User: How can a helical minibinder grip a site that mixes greasy side chains with exposed backbone and acidic loops? The target is DNA polymerase III subunit beta from Aliivibrio.

Target sequence: MKKALFASVIMMALSSCQMTSLPQVDWQQDNKIEIMNTHIQLNSAVWIDQMPTIGTEEDESKLNVALTLTSKQVIAPELAIEKVVIRQGDDSWVLTDDEFEVRVHDNHTWEIAGQSFHNITADKLIDIAVQANDEWIIESDVQIDTVY

Starting binder: PYFDDVDDLSPEELIALAERIVEFFSNGENIDRLYRRFERAGLDPSALWQLFHKIFQTLRRIRRGPNDADIEALRSLLRQLREMLIALEEAAAQ

The two are predicted to dock like this:
Amino acid sequence: MKKALFASVIMMALSSCQMTSLPQVDWQQDNKIEIMNTHIQLNSAVWIDQMPTIGTEEDESKLNVALTLTSKQVIAPELAIEKVVIRQGDDSWVLTDDEFEVRVHDNHTWEIAGQSFHNITADKLIDIAVQANDEWIIESDVQIDTVY
Amino acid sequence: PYFDDVDDLSPEELIALAERIVEFFSNGENIDRLYRRFERAGLDPSALWQLFHKIFQTLRRIRRGPNDADIEALRSLLRQLREMLIALEEAAAQ
């Protein structure tokens, strides 16, 4: 029995060799979705720190995201947060699960915290996508705050 | 206790232990019961949730490709879980 299970896992791993491609985000999704019988809402806080010029990293914008997932139900800890995609106009950028941190404030409120280093236009809106358990949760037209 | 040998487990044994933990707590009743026990004991159940999520996330990374850093992260997380469960048992014995 145990040997058969290991053999199955090995065969699945060998079969999962696929070409890497950009994620196909379902930008038509809402910021409220049901995953694993749990109704989850996404709210996004996004900001750029405006620092006096020091001469380091001036050609890169550091966008900070704090994405809150809330539910009136318990959010199961096995909920996989797979990707964060940030879109502005025709440009998009991906944070993979090793580039953000999931912070559990309680079992109804999770925060996804991360940073993206790209040419962001601060006075224009952005769209935020979170992939959880292969489902997309979208918040559109998010304002970028400027912090001094 | 019987769970004290996490430091002595091989990578394969660590993964197997994590898989059993994931399977046991995929039953929503078991995880809800553990959460409530933490609350009643005055312990921080959000820390427990954080730890479980990290275990699930780390195991998912290992399934995509094992590496020494993720294996040692898993060992550390399982050690932390063991310590939290011992604290729960001690608080419940009062």
């Amino acid at each position: 029995m145990k040997k058969a299970l290991f053999a199955s896992v090995i065969m699945m791993a060998l079969s999962s060799c696929q070409m890497t491609s950009l994620p196909q985000v379902d930008w038509q999704q809402d910021n409220k979705i049901e995953i694993m019988n749990t109704h989850i809402q996404l709210n996004s806080a996004v900001w750029i720190d405006q620092m006096p010029t020091i001469g380091t990293e001036e050609d890169e914008s550091k966008l900070n995201v704090a994405l809150t997932l809330t539910s009136k139900q318990v959010i199961a800890p096995e909920l996989a947060i797979e990707k964060v995609v940030i879109r502005q106009g025709d440009d998009s950028w991906v944070l993979t699960d090793d580039e953000f941190e999931v912070r559990v404030h309680d079992n109804h409120t999770w925060e996804i915290a991360g940073q993206s280093f790209h040419n962001i236009t601060a006075d224009k809106l952005i769209d935020i996508a979170v992939q959880a358990n292969d489902e997309w949760i979208i918040e559109s037209d998010v304002q970028i705050d400027t912090v001094y | 206790p019987y769970f004290d040998d996490v430091d002595d487990l091989s990578p394969e044994e660590l993964i197997a232990l994590a898989e059993r933990i994931v399977e046991f707590f995929s039953n929503g009743e078991n995880i809800d019961r553990l959460y409530r026990r933490f609350e009643r004991a005055g312990l921080d159940p959000s820390a427990l949730w954080q730890l479980f999520h990290k275990i699930f996330q780390t195991l998912r990374r290992i399934r995509r490709g094992p590496n020494d850093a993720d294996i040692e992260a898993l060992r550390s997380l399982l050690r932390q879980l063991r310590e939290m469960l011992i604290a729960l048992e001690e608080a419940a014995a009062q």

Reply: It has to cover the nonpolar surface while offering hydrogen bonds to polar groups that lose their water. All structures and outcomes here come from computation, not measurement.

At the start, binder helix 4 does most of the touching, helped by helix 3. The binder's I31, W49, F52 and F56 surround target P77, its Q50, H53 and Q57 hydrogen-bond to target backbone, and its R64 pairs with target D97.

User: Round 1 is I31F, in helix 3, where isoleucine rests on target P77. Would this variant be preferred over the starting design?

Reply: No, the starting design is predicted to bind far better, and it stays. The variant has no reliable modelled placement, so contacts cannot explain the loss. The ring may be too bulky for these surroundings.

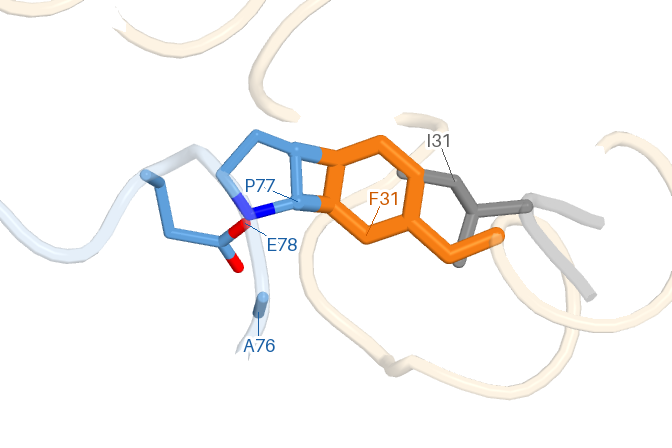
I31F near target A76, P77 and E78, with the old side chain gray, the new one orange and target residues blue. Throughout, dashed lines are the polar contacts of just the one model drawn; the text follows the consensus of the predictions, so the two can differ.

User: In round 2, what is the expected outcome of P45S? This helix 4 proline makes no lasting target contact.

Reply: Probably improved binding, so P45S is carried forward. Serine makes no lasting contact either, and binder Q50 loses its hydrogen bond to target V102, so the interface doesn't explain the gain. Removing proline may relax the helix's backbone.

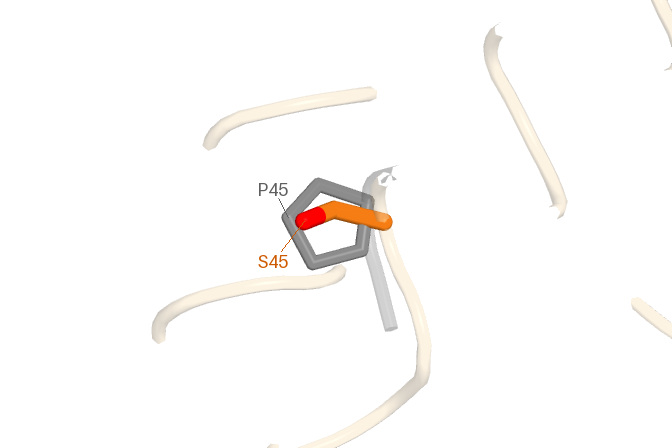
P45S, with no target residue near enough to draw.

User: Round 3 retries I31F with S45 present, the isoleucine still against target P77. Would it hurt binding?

Reply: Yes, it's predicted to hurt badly, and it is dropped. F31 reaches target P77, but the binder shifts. Despite new contacts, including a salt bridge from its R60 to target D97, its W49 leaves target V74, and its S46 and Q50 lose hydrogen bonds to the backbone of target H105 and V104. The ring seems to fit only by displacing the binder.

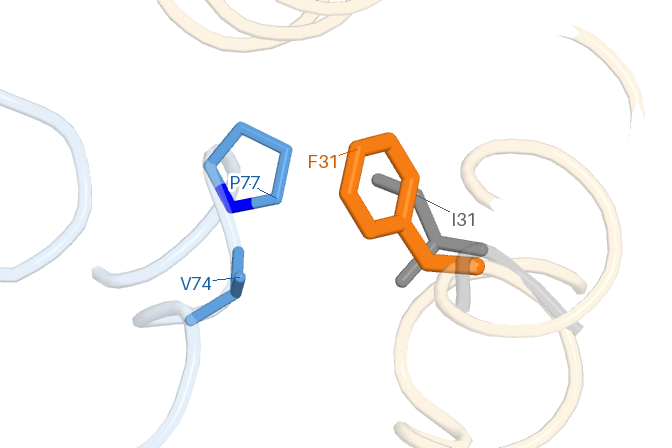
I31F near target V74 and P77, with the old binder laid onto the new pose.

User: Binder R60, in helix 4, lies against target A80. For round 4, estimate whether R60K improves, impairs or maintains binding.

Reply: It likely impairs binding severely, so arginine stays. Lysine forms a salt bridge with target E82, and binder Q50 regains its bond to target V102, but the A80 contact goes. Positive charge alone appears insufficient, and arginine's reach and flat tip may matter.

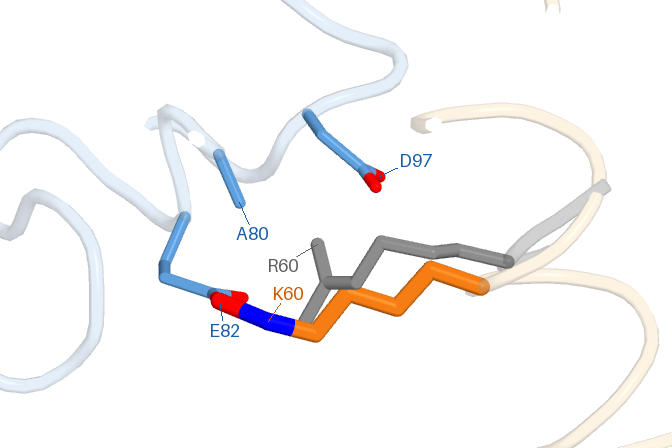
R60K with target A80, E82 and D97.

User: Round 5 is F56S, replacing a helix 4 ring that covers target P77 and E78. If built, would it beat the best design so far?

Reply: Probably not; it is expected to fall short and is set aside. Serine only grazes E78. Binder F25 picks up both target residues, but binder W49 loses target V104 and W110. A small polar group probably cannot replace the ring's cover.

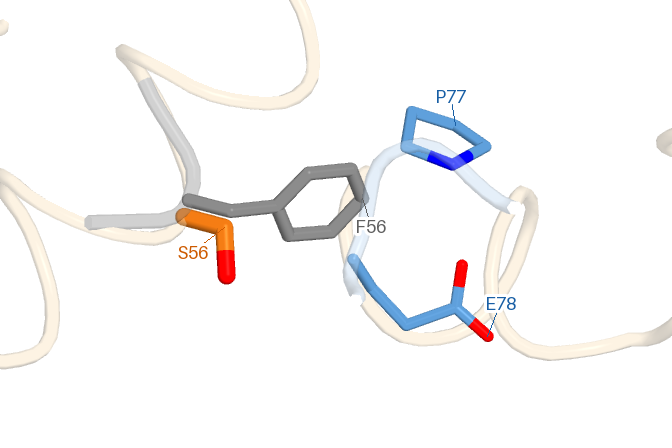
F56S with target P77 and E78.

User: Round 6 enlarges that same ring over target P77 and E78. Will F56W let the binder engage more strongly?

Reply: No, less strongly in the prediction, so F56 remains. Tryptophan touches target E78 and hydrogen-bonds to its backbone, but gives up P77. The new bond may not repay the lost proline contact.

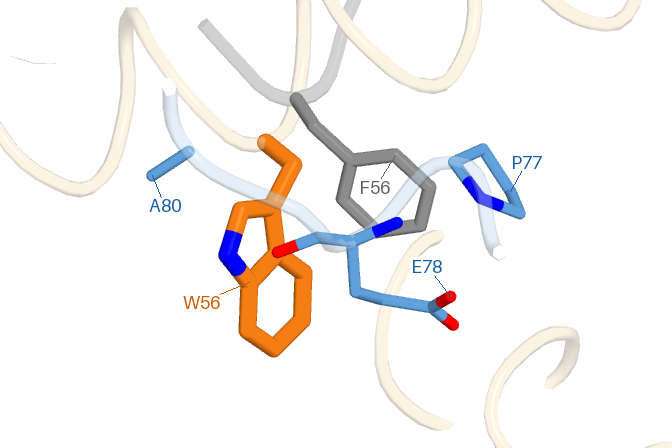
F56W with target P77, E78 and A80.

User: Round 7 is Y35L, where the helix 3 tyrosine leans on target N107. Would it be preferred over the best design so far?

Reply: No, the tyrosine version is predicted to bind far better and is kept. The variant yields no trustworthy complex to inspect. Leucine may lack the reach and polar tip that suit an asparagine.

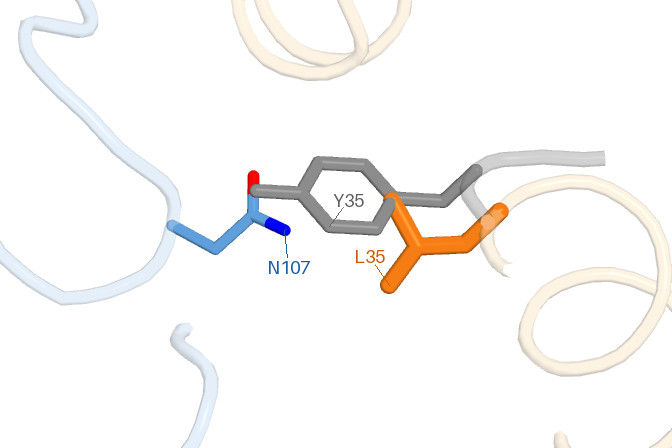
Y35L with target N107.

User: Binder Q50, in helix 4, touches target R103 and V104 and hydrogen-bonds to the V104 backbone. What is expected of Q50T in round 8?

Reply: Probably much diminished binding, so Q50 stays. No dependable arrangement emerges. Threonine is plausibly too short to reach that strand's backbone, and its branching suits helices poorly.

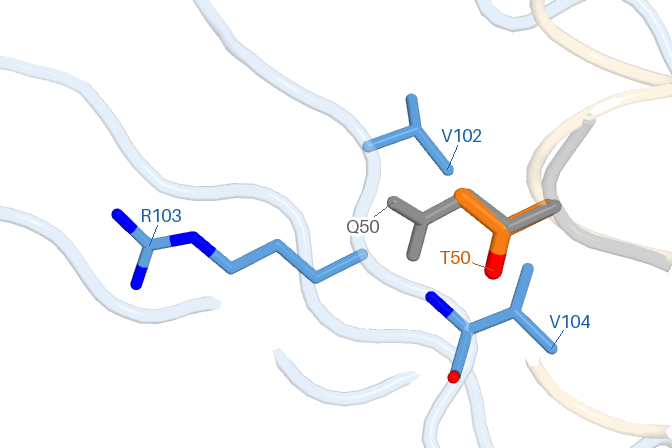
Q50T with target V102, R103 and V104, the variant laid onto the earlier design's pose.

User: Round 9 is S46A, removing a helix 4 hydroxyl that bonds to the backbone of target H105. Would that hurt?

Reply: No, it is actually predicted to help, and S46A joins P45S. Alanine settles against target V104. Its nonpolar contact and preference for helices may outweigh a hydrogen bond that water could also supply.

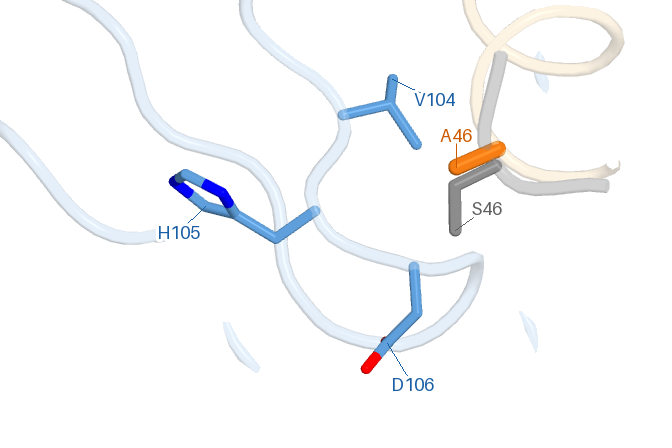
S46A with target V104, H105 and D106.

User: Binder R64, in helix 4, forms a salt bridge with target D97. Does R64M, in round 10, improve, impair or maintain binding?

Reply: It likely maintains it, and is not adopted. Methionine finds no steady partner, suggesting that the bridge contributes little, as is common for exposed charge pairs.

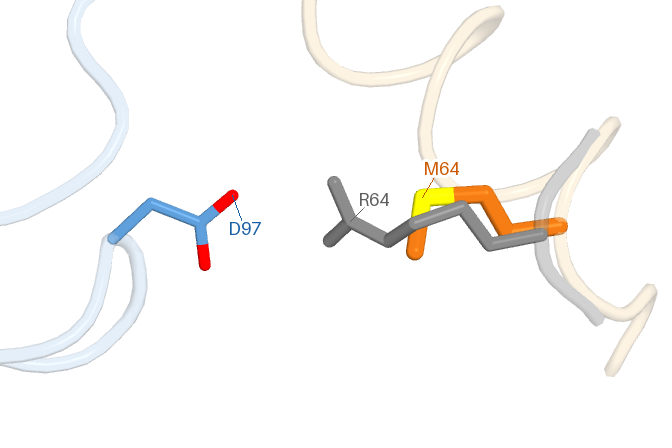
R64M with target D97.

User: Round 11 returns to F56W, now with A46 present and phenylalanine still on target P77 and E78. Would it beat the best design so far?

Reply: Probably not; they are predicted to be even, and F56 stays. This time tryptophan touches both target residues, which fits the idea that covering P77 matters and extra bulk adds nothing.

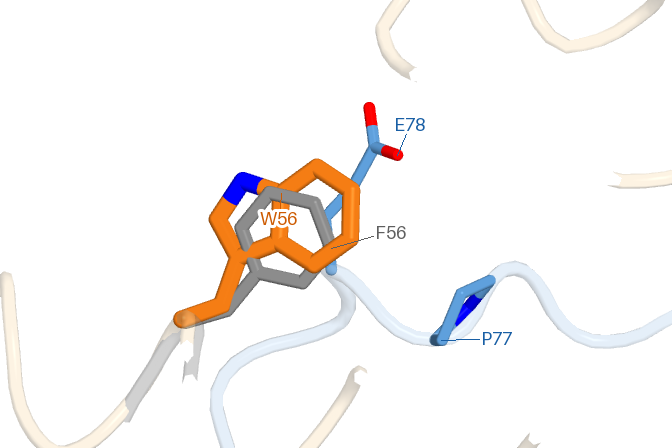
F56W with target P77 and E78.

User: Round 12 is G28Y/W49T/F52L. Binder G28, in helix 3, has no stable contact. In helix 4, F52 touches target P77, while W49 spans target V74, P77, V104, N107 and W110 and bonds to the I75 backbone. Will the binder engage more strongly?

Reply: Yes, more strongly by prediction, and all three substitutions are carried forward. T49 keeps target P77, V104 and W110 and hydrogen-bonds to N107, but releases V74 and I75. L52 still meets target P77, and Y28 has no steady partner.

Nearby, binder S45 bonds to target N107, binder A46 meets target D106, and binder Q50 regains target V102, while binder R61 loses a salt bridge to target D97. Smaller side chains may let helix 4 sit closer, but no single substitution can take the credit.

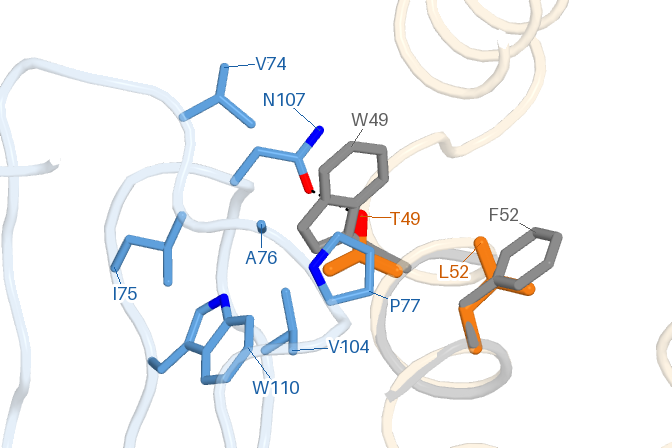
W49T/F52L with target V74, I75, A76, P77, V104, N107 and W110.

User: Round 13 puts I31F into this design, where isoleucine again touches target P77. Would the variant be preferred?

Reply: Yes, it is predicted to bind better, and F31 is kept. The ring covers target V74 and P77, while binder Y28 gains target A76 and binder Y35 gains target V74. Hydrogen bonds from binder S26 to target E78 and binder Q50 to target V102 are lost. The preceding substitutions probably made room for a ring that twice fared badly alongside binder W49 and F52.

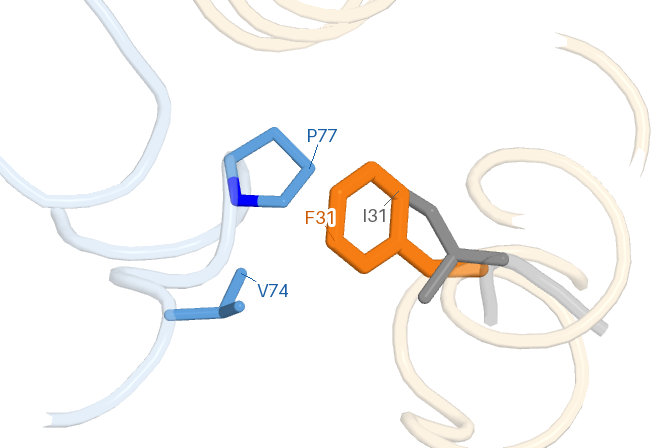
I31F with target V74 and P77.

User: Round 14 changes the binder's L77, in helix 5, which has no persistent target contact. What is expected of L77R?

Reply: Probably unchanged binding, so leucine stays. Arginine doesn't engage the target either. Binder Q57 and R61 gain interactions with target D97, while binder Q57 and R60 lose bonds to the backbone of target I81 and E78, changes that may cancel.

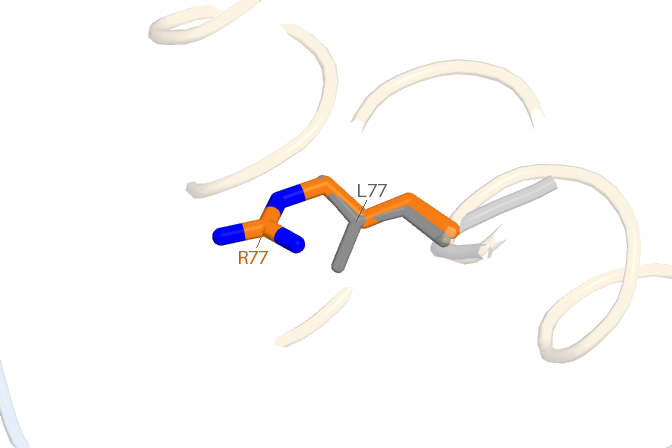
L77R, with no target residue close enough to show.

User: Would A41V hurt in round 15? This helix 3 alanine has no regular partner on the target.

Reply: No, likely no real effect, and it is not retained. Valine has no partner either, so its added bulk presumably goes unused.

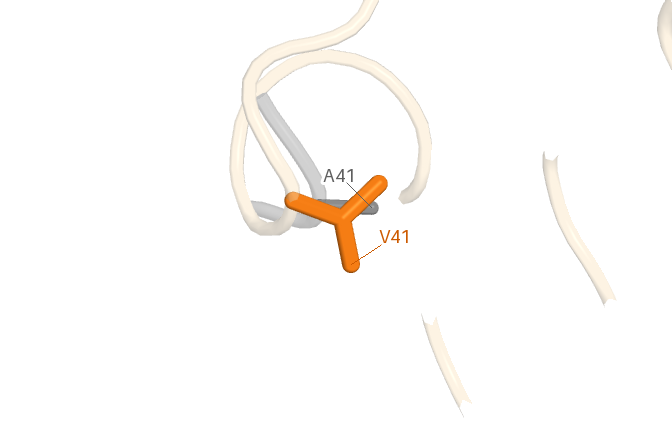
A41V, with no target residue within drawing range.

User: Round 16 is D5S, at a helix 1 aspartate without sustained target contact. Does it improve, impair or maintain binding?

Reply: It likely maintains it, and D5 stays. Serine also remains off the interface, suggesting that this charge matters little.

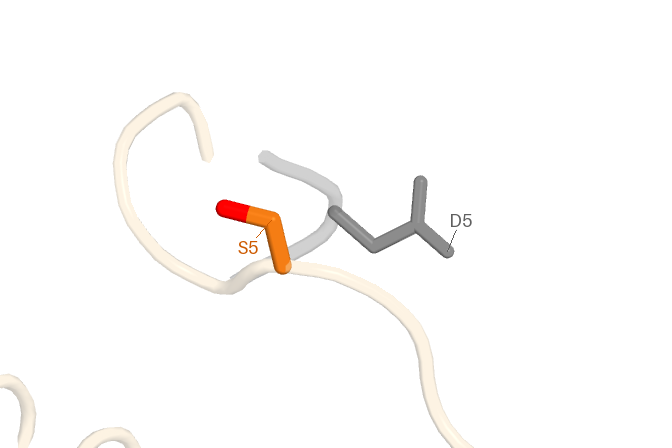
D5S, with no target residue nearby to draw.

User: Round 17 is R60E. The binder's arginine now lies on target A80 and bonds to the backbone of target E78. Would the variant beat the best design so far?

Reply: Probably not; it is predicted to fall far short, and R60 stays. Glutamate holds neither contact and may be repelled by nearby target acids. Since lysine also fares badly, losing arginine's shape and hydrogen bonding probably matters beyond charge.

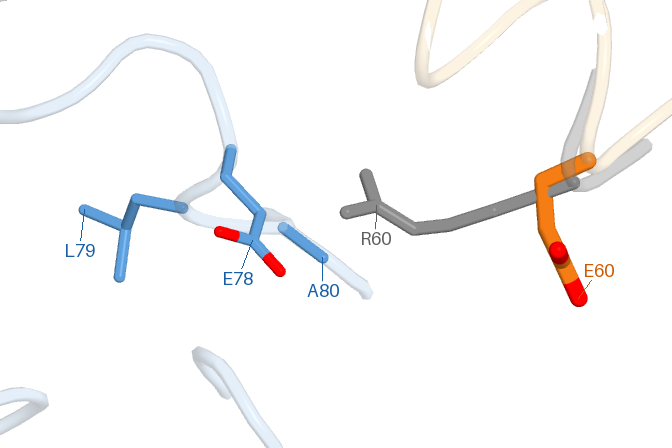
R60E with target E78, L79 and A80.

User: Which design is best overall?

Reply: The one carrying G28Y/I31F/P45S/S46A/W49T/F52L. It has a confidently modelled interface and is predicted to bind far better than the start.

Final sequence: PYFDDVDDLSPEELIALAERIVEFFSNYENFDRLYRRFERAGLDSAALTQLLHKIFQTLRRIRRGPNDADIEALRSLLRQLREMLIALEEAAAQ

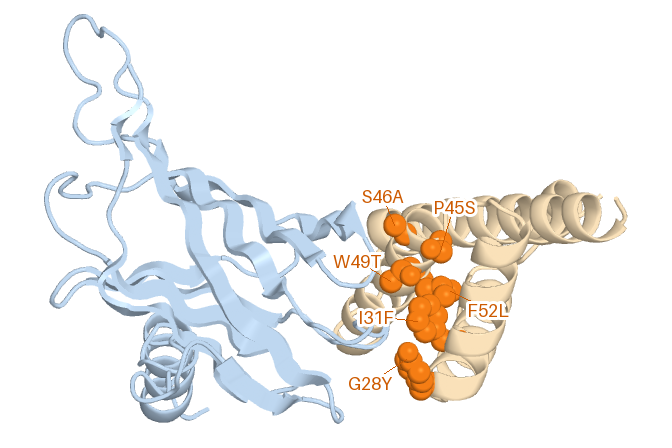
The whole final complex, with the target pale blue, the binder pale orange and side chains that differ from the start as orange spheres.

User: What does this target want from a binder?

Reply: The predictions favor snug nonpolar cover around target P77, supplied by binder F31, T49, L52 and F56. Size appears to be a shared budget: the ring at binder position 31 helps only after 49 and 52 shrink and Y28 arrives. Serine at 45 and alanine at 46 are also favored.

Around that core, the models favor side chains long enough to reach target backbone: binder Q50 to target V104, H53 to target P77 and L79, Q57 to target I81, and R60 to target E78, though H53 and Q57 are never varied. Binder Y35, S45 and T49 attend to target N107.

The predictions argue against crowding the core, shortening binder Y35, Q50 or F56, or exchanging R60 for lysine or glutamate. They show little response to losing binder R64's salt bridge, or to the substitutions tried at binder positions 5, 41 and 77.